# Substitutions in a minibinder against a Halioglobus thioesterase

The target is a thioesterase from Halioglobus.

Target sequence: MKQKDENTQRKHIDLPESFFFSTEYEVLYSDVNSANHLGADRVLPIAMEAQLRFIKRLGYTDAMAFEDAGLIMAHSEVQYLSEAKYGEKLLIELTPSNLGRKSFNLVYRIQNLTQDRELARVVTTLLFFDYQASCVIEVPETFRDRIAKVQASNRC

Starting binder: MSLEVRIREDYYLRLIDKEDVFPDGRLVLYKFAILRENDDGEKLPKAYLDFVPPPGNVKSDEDALQIAAKIVLSFADEDDSLEFLAELFRESR

Computed backbone of the complex, before any changes:
Amino acid sequence: MKQKDENTQRKHIDLPESFFFSTEYEVLYSDVNSANHLGADRVLPIAMEAQLRFIKRLGYTDAMAFEDAGLIMAHSEVQYLSEAKYGEKLLIELTPSNLGRKSFNLVYRIQNLTQDRELARVVTTLLFFDYQASCVIEVPETFRDRIAKVQASNRC
Amino acid sequence: MSLEVRIREDYYLRLIDKEDVFPDGRLVLYKFAILRENDDGEKLPKAYLDFVPPPGNVKSDEDALQIAAKIVLSFADEDDSLEFLAELFRESR
Repeated sequence: MKQKDENTQRKHIDLPESFFFSTEYEVLYSDVNSANHLGADRVLPIAMEAQLRFIKRLGYTDAMAFEDAGLIMAHSEVQYLSEAKYGEKLLIELTPSNLGRKSFNLVYRIQNLTQDRELARVVTTLLFFDYQASCVIEVPETFRDRIAKVQASNRC
Repeated sequence: MSLEVRIREDYYLRLIDKEDVFPDGRLVLYKFAILRENDDGEKLPKAYLDFVPPPGNVKSDEDALQIAAKIVLSFADEDDSLEFLAELFRESR
């Protein structure tokens, strides 16, 4: 039985009032362990898949190299809430937050649609790195504008 | 053998783990610890940095370490917000 809970300091992730973007993800064979459970170590990579889809939703053709830079994840927090099995359908909801001068967050809620339960929450902290200049750059205004444009279209 | 670099003063950056996101290694999740050396010479973890570079931009684990060090340094002076790092360096007093 569940005998040991983690201490809850800094493990509880608060969710925003709404999510900017969502995408579905079907649990792959490579995502599960021998007991047919989604490995805890797969939650962050699955969130990163949703990140790439979000960047493409913003209109970028290359989600790994845009704005003359690459996105780097500099911090992550994962709150594990329930389990998933091979072939189960997940809904990954995300929104950008804390858009600062040189970094921003993405906040995720991952729901298990097959089991009607919340699977996990994730927060990542991201920055733009210019590999040619070898430096962190400011969050581009064009990136902020694209977020605003997609948000406007979501109201329709 | 873990890879480590001194980033400034008594702070160090150490590669503590890597995970292949794909089996062929094309996308790697690097995990770094930011350590501070105490008066006894122990390097104690103070914060962690996850680093996922796009394919083709990082040629080796050593290259990843150097880029990660530049990221930490760009926020260490507290004039910009990568809040968890800025608070880290304030807490060192």

Every binding outcome here comes from a predicted score for the interface, and the structures are likewise computed, not measured.

## The binder's first helix and surrounding positions

The first mutant is E19→R + I67→E. In the starting binder, the initial reference, strand residue E19 lies near the like-charged target D41, and helix residue I67 rests against target F129 and Y131. The mutant is predicted to bind more weakly and is dropped. Neither new side chain can be placed reliably. Putting a charge against two aromatic rings may outweigh any relief of repulsion, but the two effects are not separated.

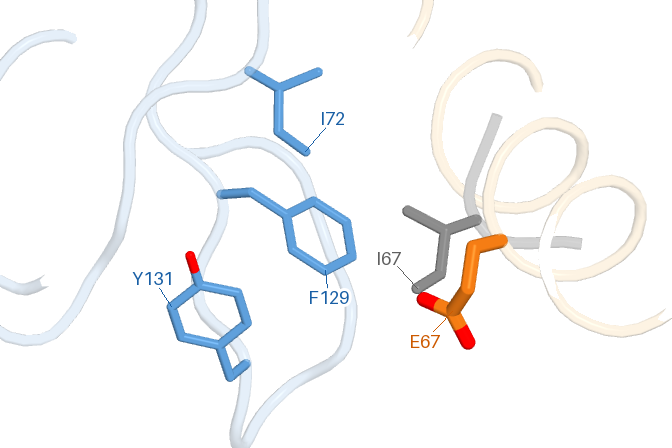
I67→E beside target I72, F129 and Y131, with the old side chain gray, the new one orange and target residues blue. Throughout, dashed lines are the polar contacts of just the one model drawn; the description keeps to bonds found in a majority of the models.

S81→N alters a loop serine that only grazes target G100 and S103. Predicted affinity is higher, and this mutant becomes the reference. N81 hydrogen-bonds to the backbone of target N98 and S103 and to the side chains of S103 and N105, while binder D80 gains a bond to the target K102 backbone. The amide, longer than serine and able both to donate and to accept, probably reaches polar partners that the hydroxyl misses.

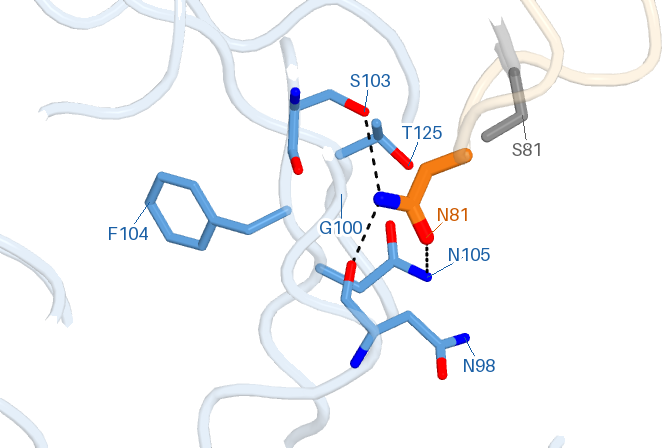
S81→N, with the old binder laid onto the new pose, among target N98, G100, S103, F104, N105 and T125.

N57→F replaces a loop residue that leans on target Y131. Predicted binding is essentially unchanged, and the reference stays. The ring meets target G70, I72, F129 and Y131, but binder E78 and D80 lose contacts with target K102 and R101, respectively, which may offset the added packing.

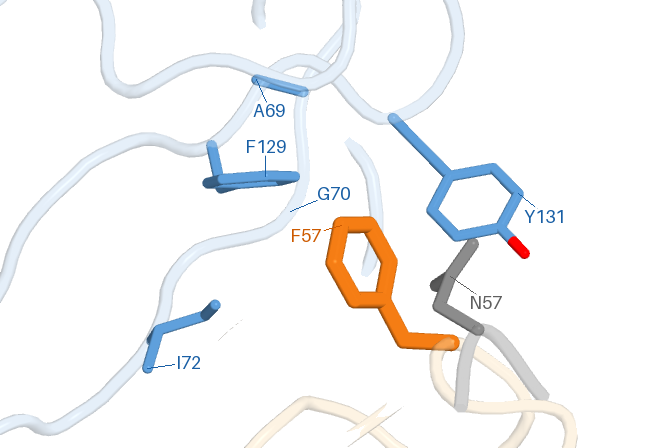
N57→F with target A69, G70, I72, F129 and Y131.

K70→Y + F75→L changes two helix residues. K70 contacts target F129 and hydrogen-bonds to S134, and F75 lies against target K102, S103, L127 and V136. The result is a predicted loss, and neither substitution is kept. Y70 retains the packing without the hydrogen bond, while L75 reaches only target K102. Leucine plausibly underfills the hydrophobic patch covered by the ring, although its effect is not isolated.

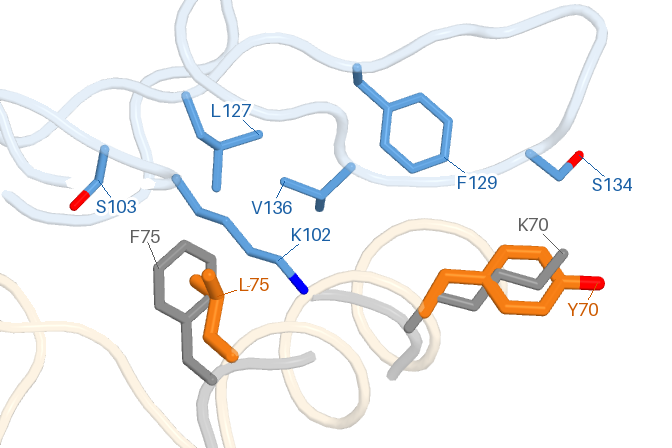
K70→Y + F75→L with target K102, S103, L127, F129, S134 and V136.

## The binder's fourth strand and the region facing target R101–N105

In P53→D + E78→F, the original strand proline lightly brushes target I72 and Y131, and the loop glutamate forms a salt bridge with target R101 and touches K102. This mutant is expected to be a far weaker binder and is discarded. D53 hydrogen-bonds to target Y131, but F78 finds no lasting partner, the binder shifts, and its D80 loses bonds to the backbone of target R101 and K102. Removing the salt bridge and placing a charge near a hydrophobic surface could both contribute.

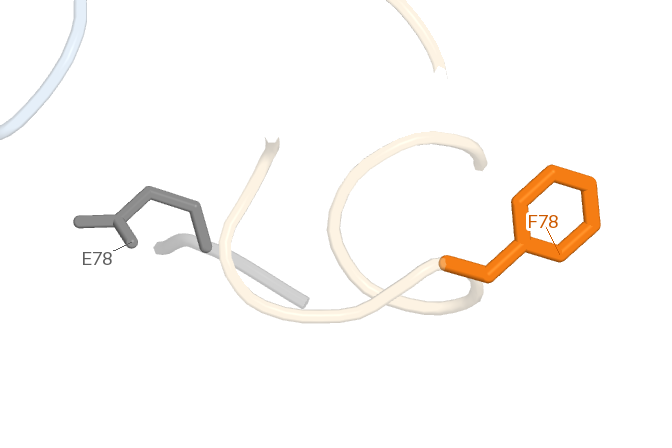
E78→F, with the old binder laid onto the new pose and no target residue near enough to draw.

N81→E exchanges the amide bonded to target N98, S103 and N105 for a longer, acidic side chain. Predicted affinity is lower, so N81 stays. E81 makes no stable contact, and binder D80 again loses its bonds to the target backbone. A carboxylate cannot donate hydrogen bonds, which probably makes it a poor match for the backbone carbonyls here.

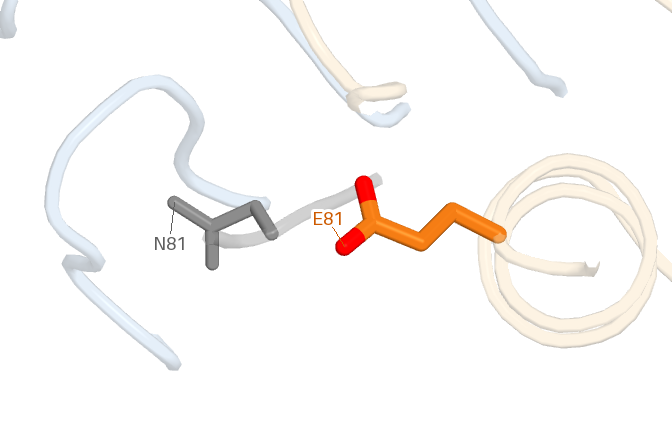
N81→E, with the old binder superposed on the new pose and no target residue within drawing range.

D50→Y changes a strand residue in marginal contact with target M73, A74, H75 and S76. The mutant scores about level with the reference and is not adopted. Y50 merely skims target M73, A74 and H75, suggesting that extra bulk at this position finds little to engage.

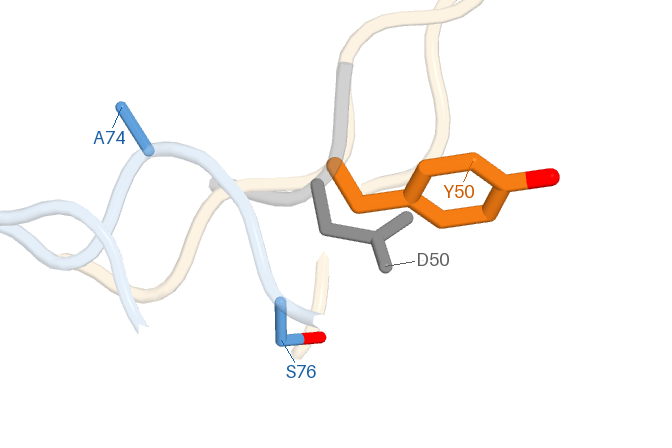
D50→Y near target A74 and S76.

S74→E replaces a helix serine that hydrogen-bonds to target K102 and touches V136. The mutant is predicted to bind more tightly and becomes the reference, with N81 retained. E74 lies against both target residues and forms a salt bridge with K102, the likely source of the gain. Contacts also move elsewhere: binder V21 and F22 now meet target M48, while binder L49 and E78 lose their packing against target A74 and K102, respectively.

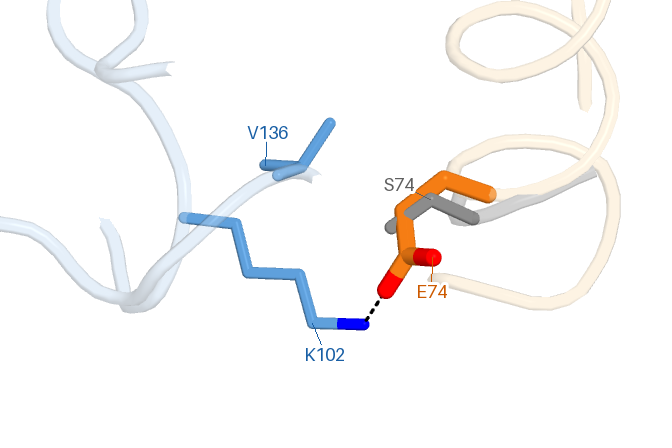
S74→E with target K102 and V136.

Y48→N + F51→I removes two rings from the strand, where Y48 grazes target H75 and F51 rests on target I72. The pair gives a predicted gain and is carried forward. N48 has no persistent contact, and I51 only skims target I72, M73 and A74. Binder P53 now meets target I72, and binder E19 is no longer close to target D41, though a backbone bond between binder D50 and target H75 disappears. The new side chains' own contacts do not explain the gain; their smaller size may let the binder settle differently.

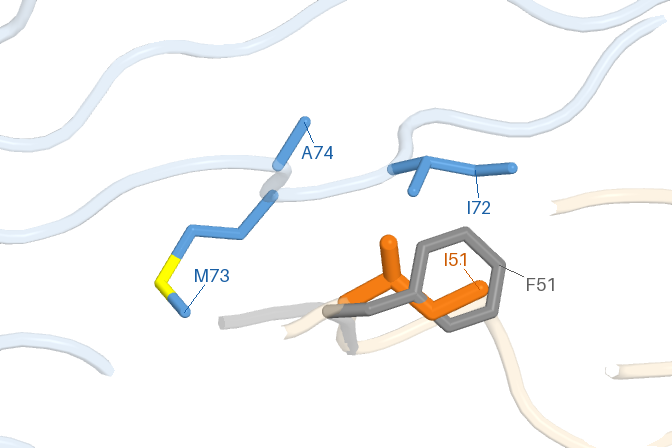
F51→I beside target I72, M73 and A74.

## The binder's loops and adjoining strand and helix positions

G56→R + N57→F + S92→Y alters three loop residues, of which only N57 contacts the target, at Y131. Predicted affinity hardly moves, and the reference is retained. R56 hydrogen-bonds to the target E67 backbone, F57 spreads over target A65, A69, G70 and Y131, and Y92 stays unengaged. Binder P55 loses target M64, so the loop may simply be trading contacts.

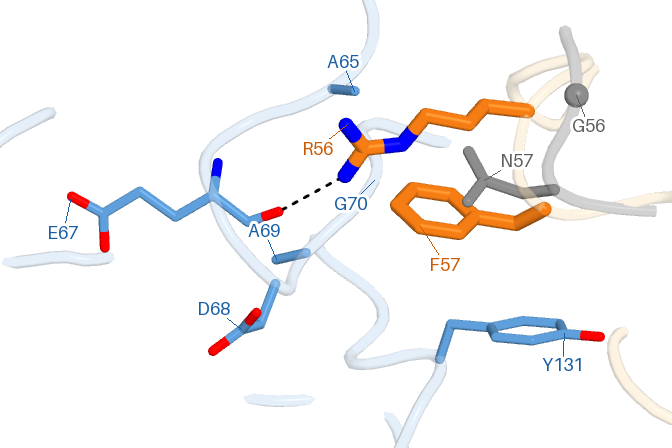
G56→R + N57→F with target A65, E67, D68, A69, G70 and Y131.

In L49→I + N81→M + L82→V, strand residue L49 starts in slight contact with target A74. In the loop, N81 bonds to target N98, S103 and N105, and L82 sits against target H75 and T125. The mutant is inferior by the score and is set aside. I49 remains marginal, neither M81 nor V82 holds a contact, and binder F75 loses target K102 and V136. Methionine cannot reproduce the amide's hydrogen bonds and valine has less reach than leucine, so either could account for the loss.

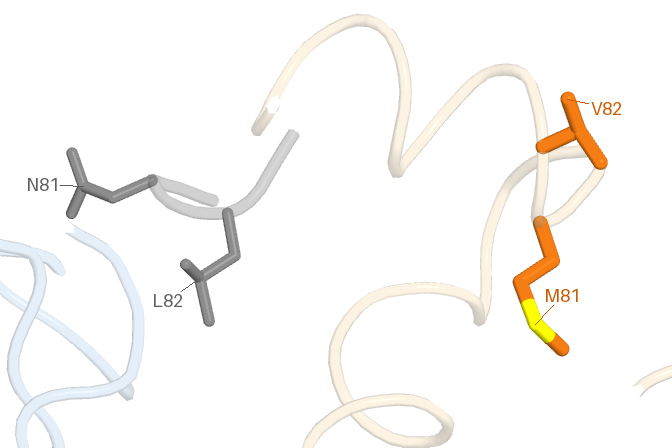
N81→M + L82→V, with the old binder laid onto the new pose and no target residue close enough to show.

N57→F is next tested alone on the current reference, where N57 still touches target Y131. There is no appreciable predicted change, and asparagine is kept. F57 contacts target A69, G70, F129 and Y131. That tyrosine gains a hydrogen bond from binder D63 but loses contact with binder P54. Broader coverage by residue 57 appears to bring no net benefit.

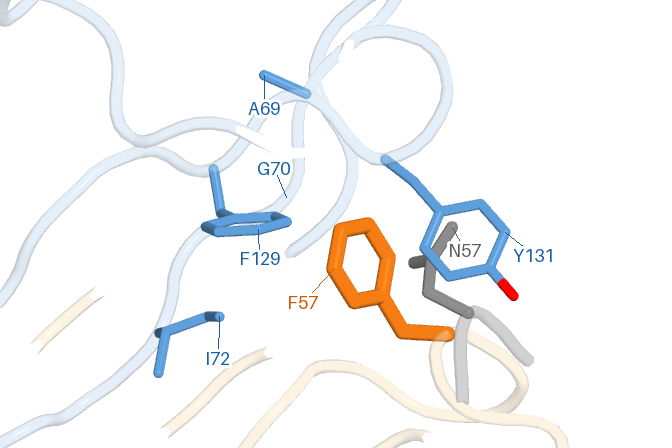
N57→F among target A69, G70, I72, F129 and Y131.

G56→R + K70→A replaces an unengaged loop glycine and the helix lysine that touches target F129 and hydrogen-bonds to S134. The mutant is expected to bind about as well as the reference, which stands. R56 grazes target A65, and A70 keeps only target F129. The bonds to target S134 therefore seem dispensable, unless the arginine compensates for them.

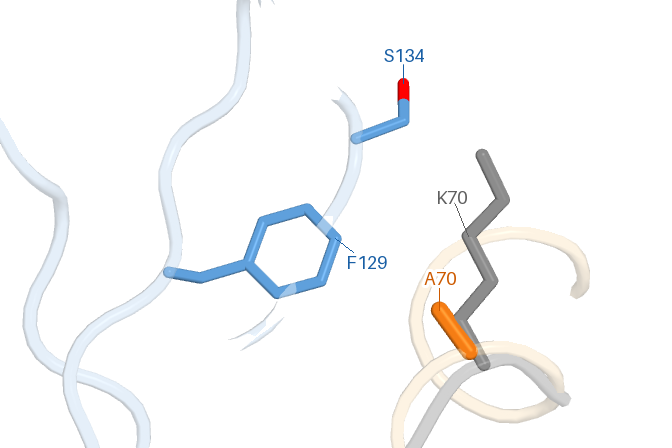
K70→A with target F129 and S134.

V21→I enlarges a loop residue that contacts target P45 and M48 and bonds through its backbone to target R42. Predicted binding is similar, and valine remains. I21 makes the same contacts, so the extra carbon apparently adds little.

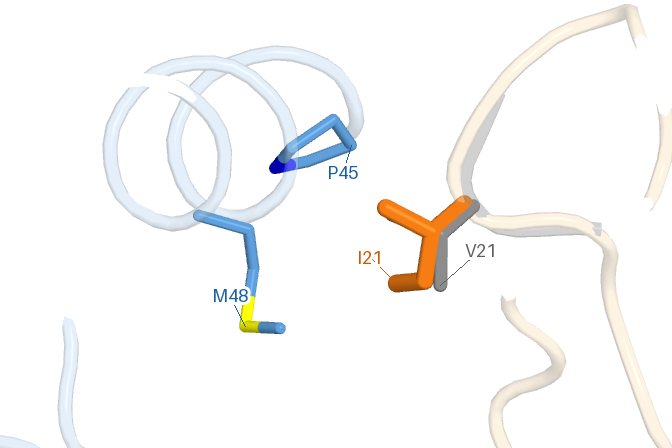
V21→I beside target P45 and M48.

A47→L + P53→M + P54→A spans the fourth strand and the following loop. A47 has no regular partner, P53 touches target I72, and P54 lies against target M64, G70 and Y131. This mutant is superior by the score and becomes the reference. L47 remains unengaged, M53 keeps target I72, and A54 only brushes target M64, while binder F22, V52 and P55 also lose some packing. The contacts do not explain the gain. Replacing adjacent prolines may let the backbone relax, but no single substitution can be credited.

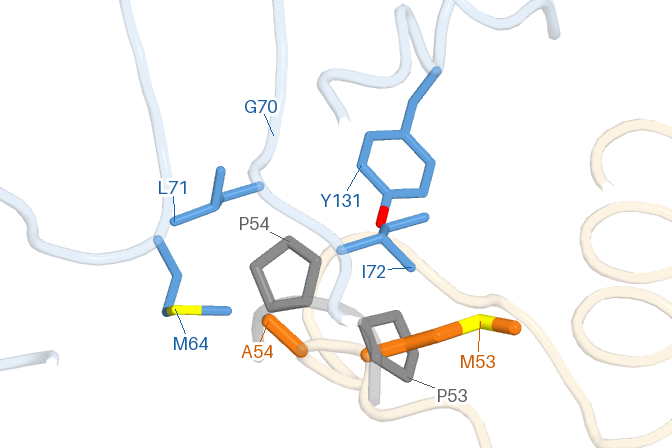
P53→M + P54→A with target M64, G70, L71, I72 and Y131.

## The interface as a whole

The best design carries A47→L + Y48→N + F51→I + P53→M + P54→A + S74→E + S81→N. It is predicted to bind far more tightly than the starting binder, and its interface is modelled with confidence.

Final binder: MSLEVRIREDYYLRLIDKEDVFPDGRLVLYKFAILRENDDGEKLPKLNLDIVMAPGNVKSDEDALQIAAKIVLEFADEDDNLEFLAELFRESR

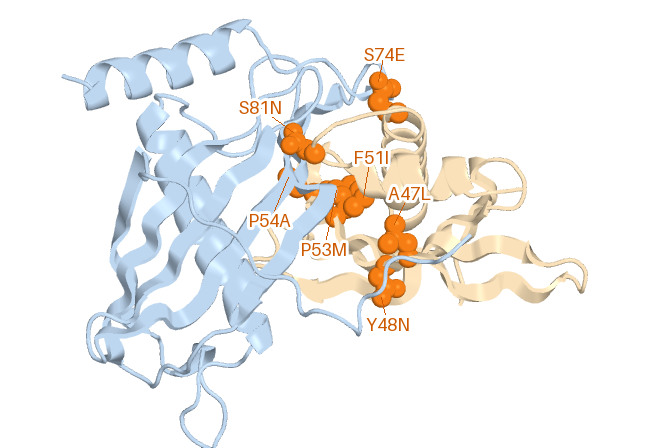
The final complex, with the target pale blue, the binder pale orange and side chains that differ from the start as orange spheres.

The predictions most clearly favor two polar binder residues, each supported by a single substitution: asparagine at 81, bonding to target N98, S103 and N105, and glutamate at 74, pairing with target K102. Around them, the favored designs keep hydrophobic I67, I71 and F75 over target I72, L127, F129, Y131 and V136, with L82 and F84 against target H75.

Along the strand, the best model pairs the backbone of binder V52 with target M73, flanked by nonpolar I51 and M53. Smaller residues at 48 and 51 and the removal of prolines at 53 and 54 are supported only in combination. Nonpolar binder V21, F22 and L27 cover a further patch formed by target P45, M48, L52 and M64.

The predictions disfavor glutamate at binder position 81. Less certainly, because the substitutions come in groups, they also disfavor acids at 53 or 67, methionine at 81, smaller side chains at 75 or 82, and phenylalanine in place of the E78 that pairs with target R101. Added bulk at binder positions 21, 50, 56, 57 or 92 brings no predicted advantage, even where it adds contacts.